Tuning a nanobody against ribonucleoside-diphosphate reductase

The target is ribonucleoside-diphosphate reductase from Rhodospirillales, possibly a single domain of it: MERQRLPNRRLCLTETLEWCEHTWLMNVGFDVDGRVREVFIDGNKVGSLFEGLLDDACVLVSHLLQIGRTPADLVRRLGGSEAEPASPIGLVARQLARLEADAGVIVREVYALAGQRGAAE

The starting nanobody, numbered sequentially rather than by an antibody scheme: EVQLQASGGGFVQPGGSLRLSCAASGYTGSIYLMGWFRQAPGKEREFVSAIYRDDPDSTYYADSVKGRFTISRDNSKNTVYLQMNSLRAEDTATYYCAPLVFRKSGGRPRFYLYWGQGTQVTVSS

Structure prediction before any mutation:
């Protein structure tokens, strides 16, 4: 399956992600069709094992999304219940599915606006 | 941390007018455009209007608000207004200002769309 190429100037949304006592800023990158293709966490500390694993997991999730997997595919494969994810990356996958459903149309509209001005800036 | 201050909402009768304002701060990079979005209870968030940072005459509107709403900004790059005239019941929603910020992350440029708390607009008899 060929990897989806993202535009050079990707549109991202930022959401707060909370897990137990941890709070992160989760950034979600979309393609021009409003599909989620990328996720990364801002501000994770170099050297933290827990946050390093989360960063690496987000890299792997992003690759899966870019070869055509959907957030729903990931939710089905990860542990826990629909309401209670078993891990932070399980929570990430559920939030990606929610965000794609909630924001996909708006993302397409913003890409269209940016394309009218050649979102070069 | 990005801070968004949307204000000016309230209760108004059909046909009435409100003026919303929004200021953004705490972001890194530069604002490319400022957008207004709205969400009624039980509905998806939808685009309302946008204005570009570098040309205040480059404005965009959803079809449902054209001719009734006017977006503008002051000489400050960080404050925008939405003048809402001829309001209808279907305009009832929480209105969010949403800067689209350009910044590089890991050497790659990206546009970030941020959301604030929003301000409630209620149009009812």
């Amino acid at each position: 399956m060929e990897r989806q190429r993202l535009p050079n100037r990707r549109l991202c949304l930022t959401e707060t992600l909370e897990w137990c006592e941890h709070t992160w800023l989760m950034n979600v990158g979309f393609d021009v069709d409003g599909r989620v293709r990328e996720v990364f966490i801002d501000g994770n500390k170099v050297g933290s094992l827990f946050e390093g694993l989360l960063d690496d997991a987000c890299v792997l999730v992003s690759h899966l999304l870019q070869i055509g997997r959907t957030p729903a595919d990931l939710v089905r494969r990860l542990g826990g219940s629909e309401a209670e994810p078993a891990s932070p990356i399980g929570l990430v996958a559920r939030q990606l599915a929610r965000l794609e459903a909630d924001a996909g149309v708006i993302v397409r509209e913003v890409y269209a606006l940016a394309g009218q001005r050649g979102a070069a800036e | 941390e990005v801070q968004l201050q949307a204000s000016g909402g309230g209760f108004v009768q059909p046909g009435g007018s409100l003026r919303l304002s929004c200021a953004a701060s705490g972001y890194t990079g530069s604002i490319y455009l400022m957008g207004w979005f709205r969400q009624a209870p039980g509905k998806e968030r939808e685009f309302v209007s946008a204005i570009y940072r570098d040309d205040p005459d480059s404005t965009y509107y959803a079809d449902s608000v054209k001719g009734r709403f006017t977006i503008s900004r002051d000489n400050s790059k960080n404050t925008v207004y939405l003048q809402m005239n001829s309001l209808r019941a279907e305009d009832t929603a929480t209105y969010y200002c949403a800067p689209l910020v350009f910044r590089k992350s890991g050497g790659r440029p990206r546009f970030y769309l941020y959301w604030g708390q929003g301000t409630q607009v209620t149009v009812s008899s």

All structures and binding effects here are computed predictions, not measurements.

Q: In the binder's CDR3, Y112 rests against target C12, N27 and F40, while L113 touches target L13 and shares a backbone hydrogen bond with C12. Would a Y112E+L113I mutant lose grip?

A: Yes, its predicted grip loosens greatly, and the parent sequence stays. No reliable binding arrangement emerges. Trading a ring for a charge may be responsible, but the two mutations cannot be separated here.

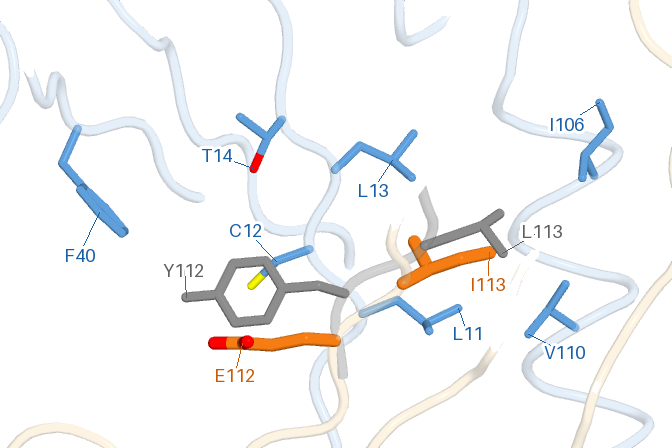
Y112E+L113I near target C12, L13 and F40, with old side chains gray, new ones orange and target residues blue. Only one of the repeated predictions is pictured each time, with dashes for its possible hydrogen bonds; the text goes by what most predictions agree on, which may be fewer bonds.

Q: Is Y112F, which removes only the hydroxyl from the ring lying on target C12, N27 and F40, predicted to be an improvement?

A: No, it is roughly equal and is not adopted. F112 touches the same residues, although binder R110 loses contact with target C12. The hydroxyl appears dispensable.

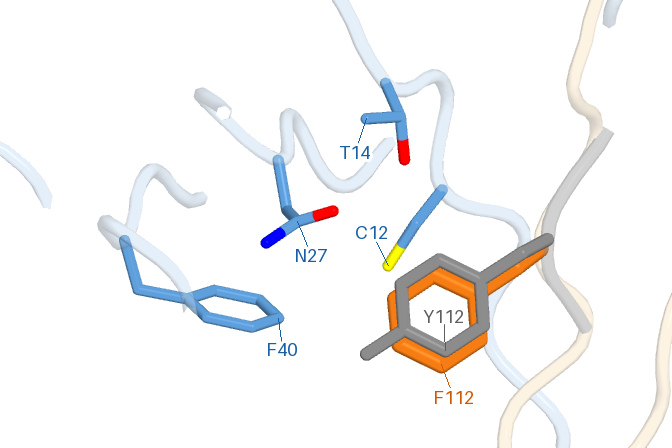
Y112F beside target C12, T14, N27 and F40.

Q: Y32 in CDR1 touches target A114. F111 in CDR3 lies against target R9 and L11 and pairs its backbone with R10 and C12. How would binding shift with Y32F+F111A?

A: It is predicted to weaken, so neither mutation is kept. A111 retains only the backbone bond to target C12, and F32 just grazes target R117. Binder F47 and D55 gain contacts with target E109 and R117 respectively, apparently too little to offset the lost packing. Either mutation could be at fault.

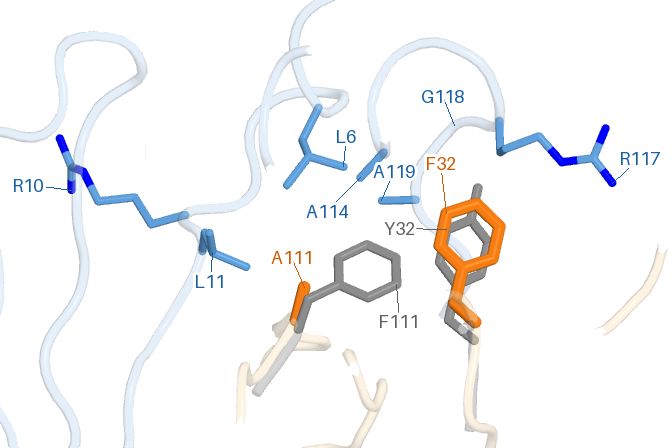
Y32F+F111A with target R10, L11, A114 and R117.

Q: What affinity change is expected for F111Y+L113V, which alters two binder residues that pair with the target backbone and touch its R9, L11 and L13?

A: A large decrease, and the parent sequence stands. The mutant cannot be placed with confidence, so contacts do not reveal whether the added hydroxyl or the shorter valine is the problem.

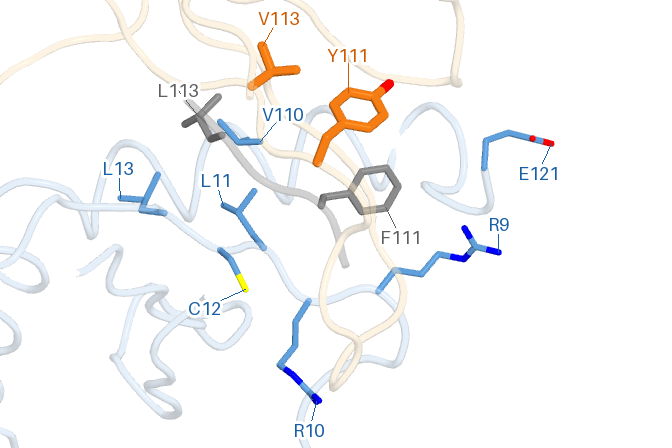
F111Y+L113V laid onto the parent pose, near target R9, L11, C12 and L13.

Q: How does Y112D+L113N change affinity, putting polar groups where the binder covers target C12, L13, N27 and F40?

A: It sharply lowers predicted affinity and is dropped. No dependable complex forms in the model, plausibly because aspartate and asparagine must shed water to meet a largely nonpolar surface.

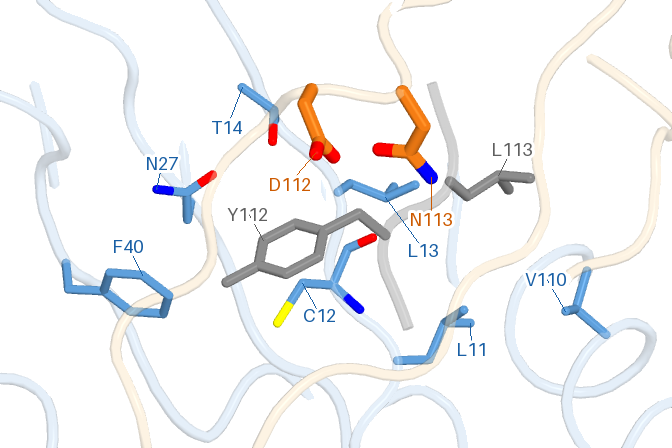
Y112D+L113N overlaid on the parent pose, beside target C12, L13, N27 and F40.

Q: If Y112D alone replaced the ring over target C12, N27 and F40, would the binder lose grip?

A: Yes, its modelled grip loosens drastically, and the parent sequence remains. Again there is no trustworthy pose, so this mutation is damaging by itself. Since phenylalanine is tolerated, the site seems to need a large, uncharged packing surface.

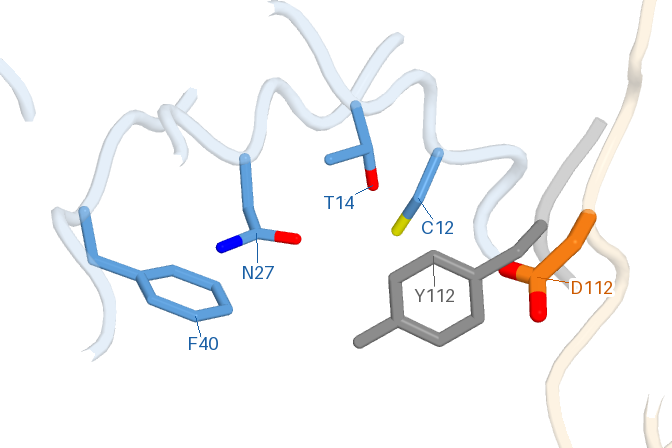
Y112D with target C12, T14, N27 and F40.

Q: R110 in CDR3 forms a salt bridge with target E38 and lies along C12, F40 and the similarly charged R10. Binder L113 touches target L13. Is R110K+L113V predicted to improve on the parent sequence?

A: No, it is a big step backward and is discarded. Its placement is uncertain. Lysine keeps the charge but lacks arginine's flat guanidinium group, which may matter. However, L113V also appears in an earlier poor mutant, so the cause is unresolved.

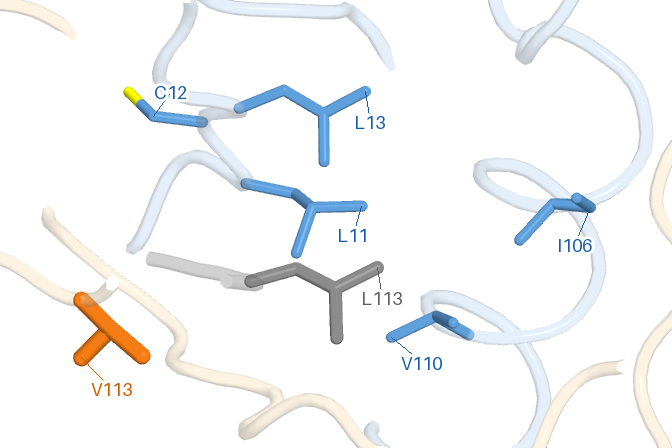
L113V laid onto the parent pose, near target L11, L13, I106 and V110.

Q: Neither G29 in CDR1 nor G106 in CDR3 makes lasting contact with the target. How would binding shift with G29D+G106R?

A: It is predicted to strengthen, and this mutant becomes the parent sequence. R106 leans on target F40, hydrogen-bonds to the I41 backbone and forms salt bridges with target D42 and D55, while binder R103 gives up its bridge to D42. D29 makes no steady contact. Arginine reaching an acidic patch is the likelier explanation, though neither mutation is tested alone.

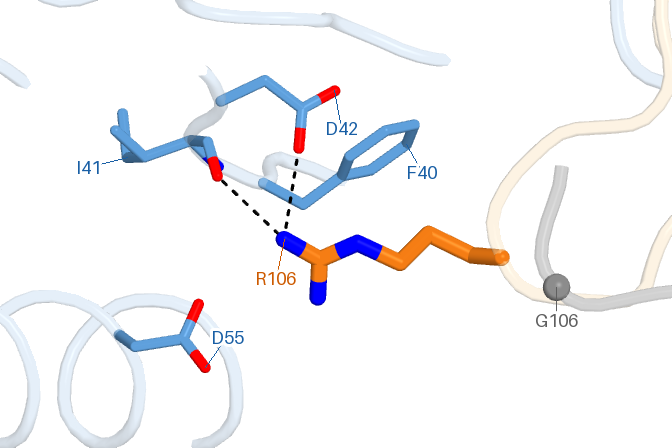
G106R with target F40, I41, D42 and D55.

Q: What is the expected affinity change for R106P, replacing the arginine that now engages target F40, I41, D42 and D55?

A: A large decrease, so R106 stays. Proline holds no stable contact, and the binder shifts on the target. Losing the arginine's interactions probably hurts, and proline's constrained backbone may also reshape the loop.

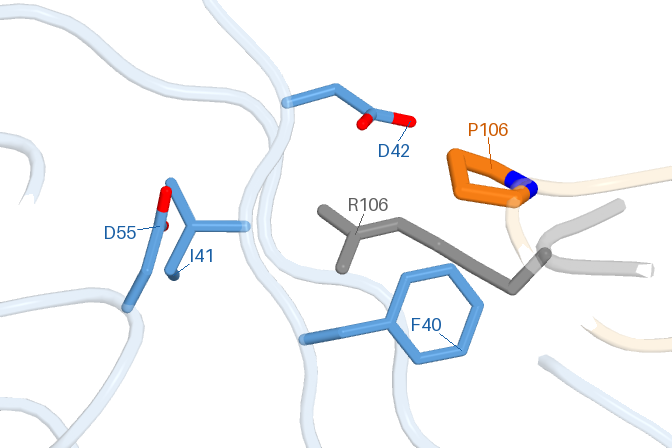
R106P beside target F40, I41, D42 and D55.

Q: L100 in CDR3 touches target V110, and binder R106 bridges to target D42 and D55. How does L100P+R106K change affinity?

A: It lowers computed affinity steeply and is not kept. No convincing pose is found. Proline may distort the base of CDR3, or lysine may fail to reproduce arginine's hydrogen bonds, or both.

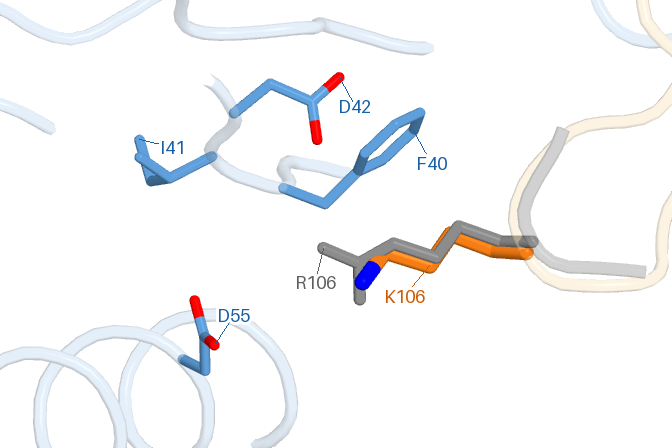
R106K near target F40, I41, D42 and D55.

Q: Binder R110 lies on target C12 and F40, near both the negative E38 and the positive R10. Would reversing its charge with R110E loosen the grip?

A: Yes, severely in the prediction, so R110 is retained. The mutant has no well-defined position on the target. Glutamate would probably repel target E38, and any attraction to R10 seems unable to compensate.

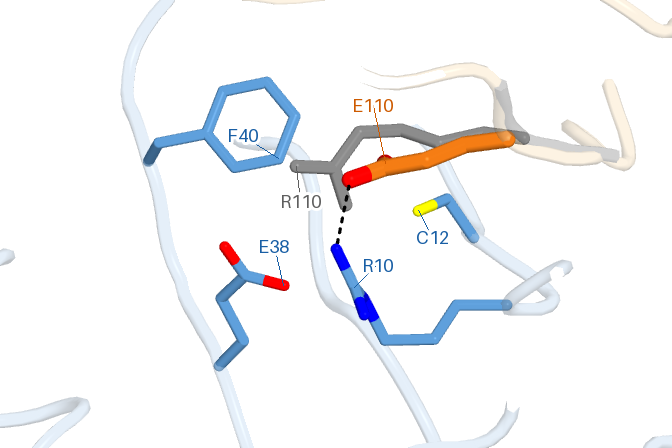
R110E among target R10, C12, E38 and F40.

Q: F102 in CDR3 rests against target R9. Is F102D predicted to be an improvement?

A: Yes, and it joins G29D and G106R in the parent sequence. D102 still touches target R9 and adds a salt bridge to it. An aromatic ring can stack on arginine, but an opposite charge appears to suit this one better.

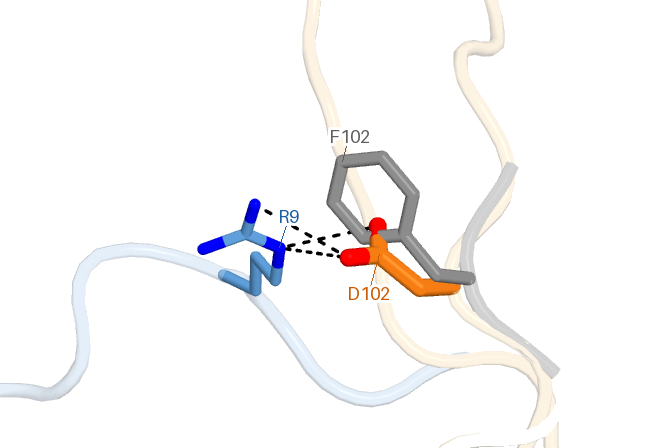
F102D beside target R9.

Q: Binder Y32 now touches target A114 and R117 and hydrogen-bonds to the backbones of A114 and G118, while Y112 covers target C12 and N27. How would binding shift with Y32R+Y112G?

A: It is expected to weaken greatly, leaving the parent sequence unchanged. R32 sits near the positive target R9, and G112 only brushes C12. New contacts from binder F47 and R103 do not rescue it. Charge repulsion and the loss of both rings are plausible contributors.

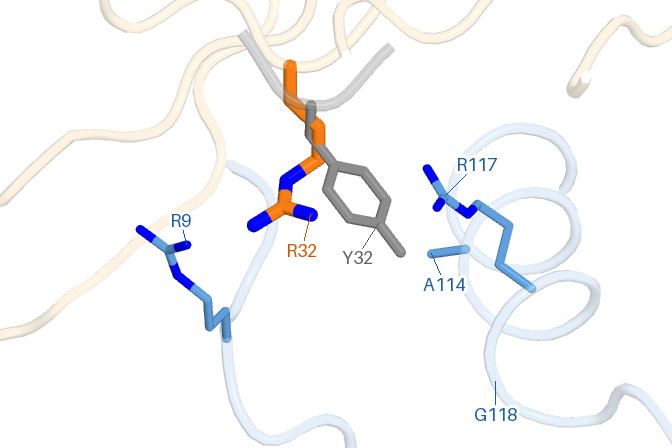
Y32R with target R9, A114, R117 and G118.

Q: R103 in CDR3 now only skims target D42, while binder L113 touches target L13 and bonds to the C12 backbone. What affinity change is expected for R103K+L113F?

A: A decrease, so the pair is set aside. K103 has no persistent contact. F113 keeps the leucine's contacts and adds target V110, but its neighbors rearrange: binder F111 trades target L11 for L6, binder L100 picks up L11, and binder Y112 loses target N27. The larger ring may disturb the loop's fit, though R103K could contribute.

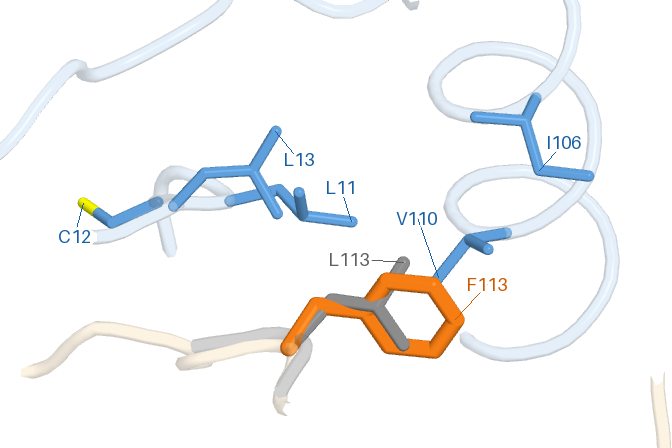
L113F near target L11, C12, L13 and V110.

Q: Binder R106 and R110 both touch target F40 and form salt bridges with target D42 and E38 respectively. How does R106T+R110G change affinity?

A: It lowers predicted affinity substantially, and both arginines stay. T106 has no steady partner, and G110 makes only glancing contact with target R9 and R10. Binder R108 and Y112 move onto target F40, while D102 and P109 lose their packing against target R9. The missing salt bridges probably outweigh the new contacts.

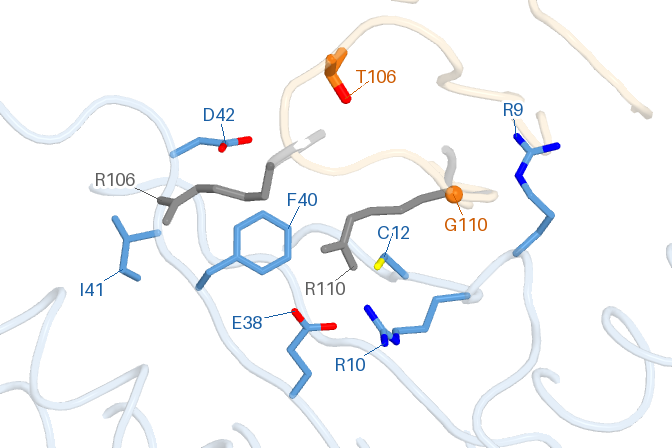
R106T+R110G with target R9, R10, E38, F40 and D42.

The best design overall is G29D+F102D+G106R, predicted to bind far better than the starting nanobody, with a confidently modelled interface: EVQLQASGGGFVQPGGSLRLSCAASGYTDSIYLMGWFRQAPGKEREFVSAIYRDDPDSTYYADSVKGRFTISRDNSKNTVYLQMNSLRAEDTATYYCAPLVDRKSRGRPRFYLYWGQGTQVTVSS

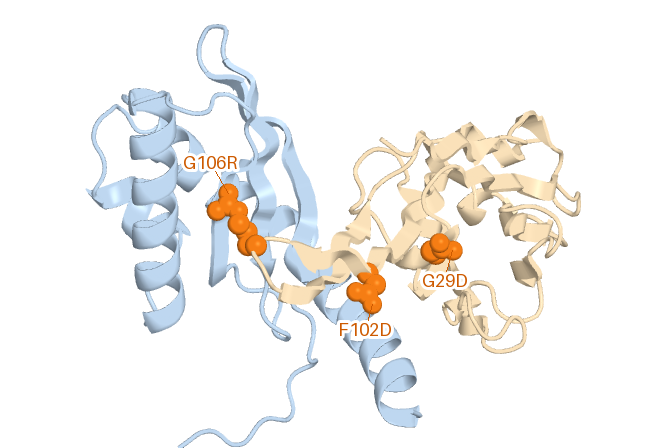
The final complex, with the target pale blue, the binder pale orange and the side chains changed by G29D+F102D+G106R as orange spheres.

The predictions favor a CDR3 that runs alongside the target's R10 to L13 segment, with binder F111 and L113 supplying backbone hydrogen bonds and nonpolar packing. Between them, position 112 does best with an aromatic ring, either tyrosine or phenylalanine. Every mutant that alters binder F111 or L113 fares worse, although neither is changed alone.

Around this core, the predictions favor matched charges: aspartate at binder 102 for target R9, arginine at 106 for target D42, and arginine at 110 for target E38, with both arginines also resting on target F40. Binder D29 is carried along without an evident role.

The target's helix offers a second surface. Its I106 meets binder framework residues F37, R45 and W115, its V110 meets binder L100, its L113 meets binder F47, Y52 and Y60, and its A114 and R117 meet binder Y32. These mostly aromatic and nonpolar contacts are largely untested, so keeping them is the cautious choice.

The predictions argue most clearly against aspartate at binder 112, glutamate at 110 and proline at 106. An acidic replacement for a ring is favored beside target R9 and disfavored over the mostly nonpolar patch around target C12, so a new charge is best placed where an opposite one can meet it.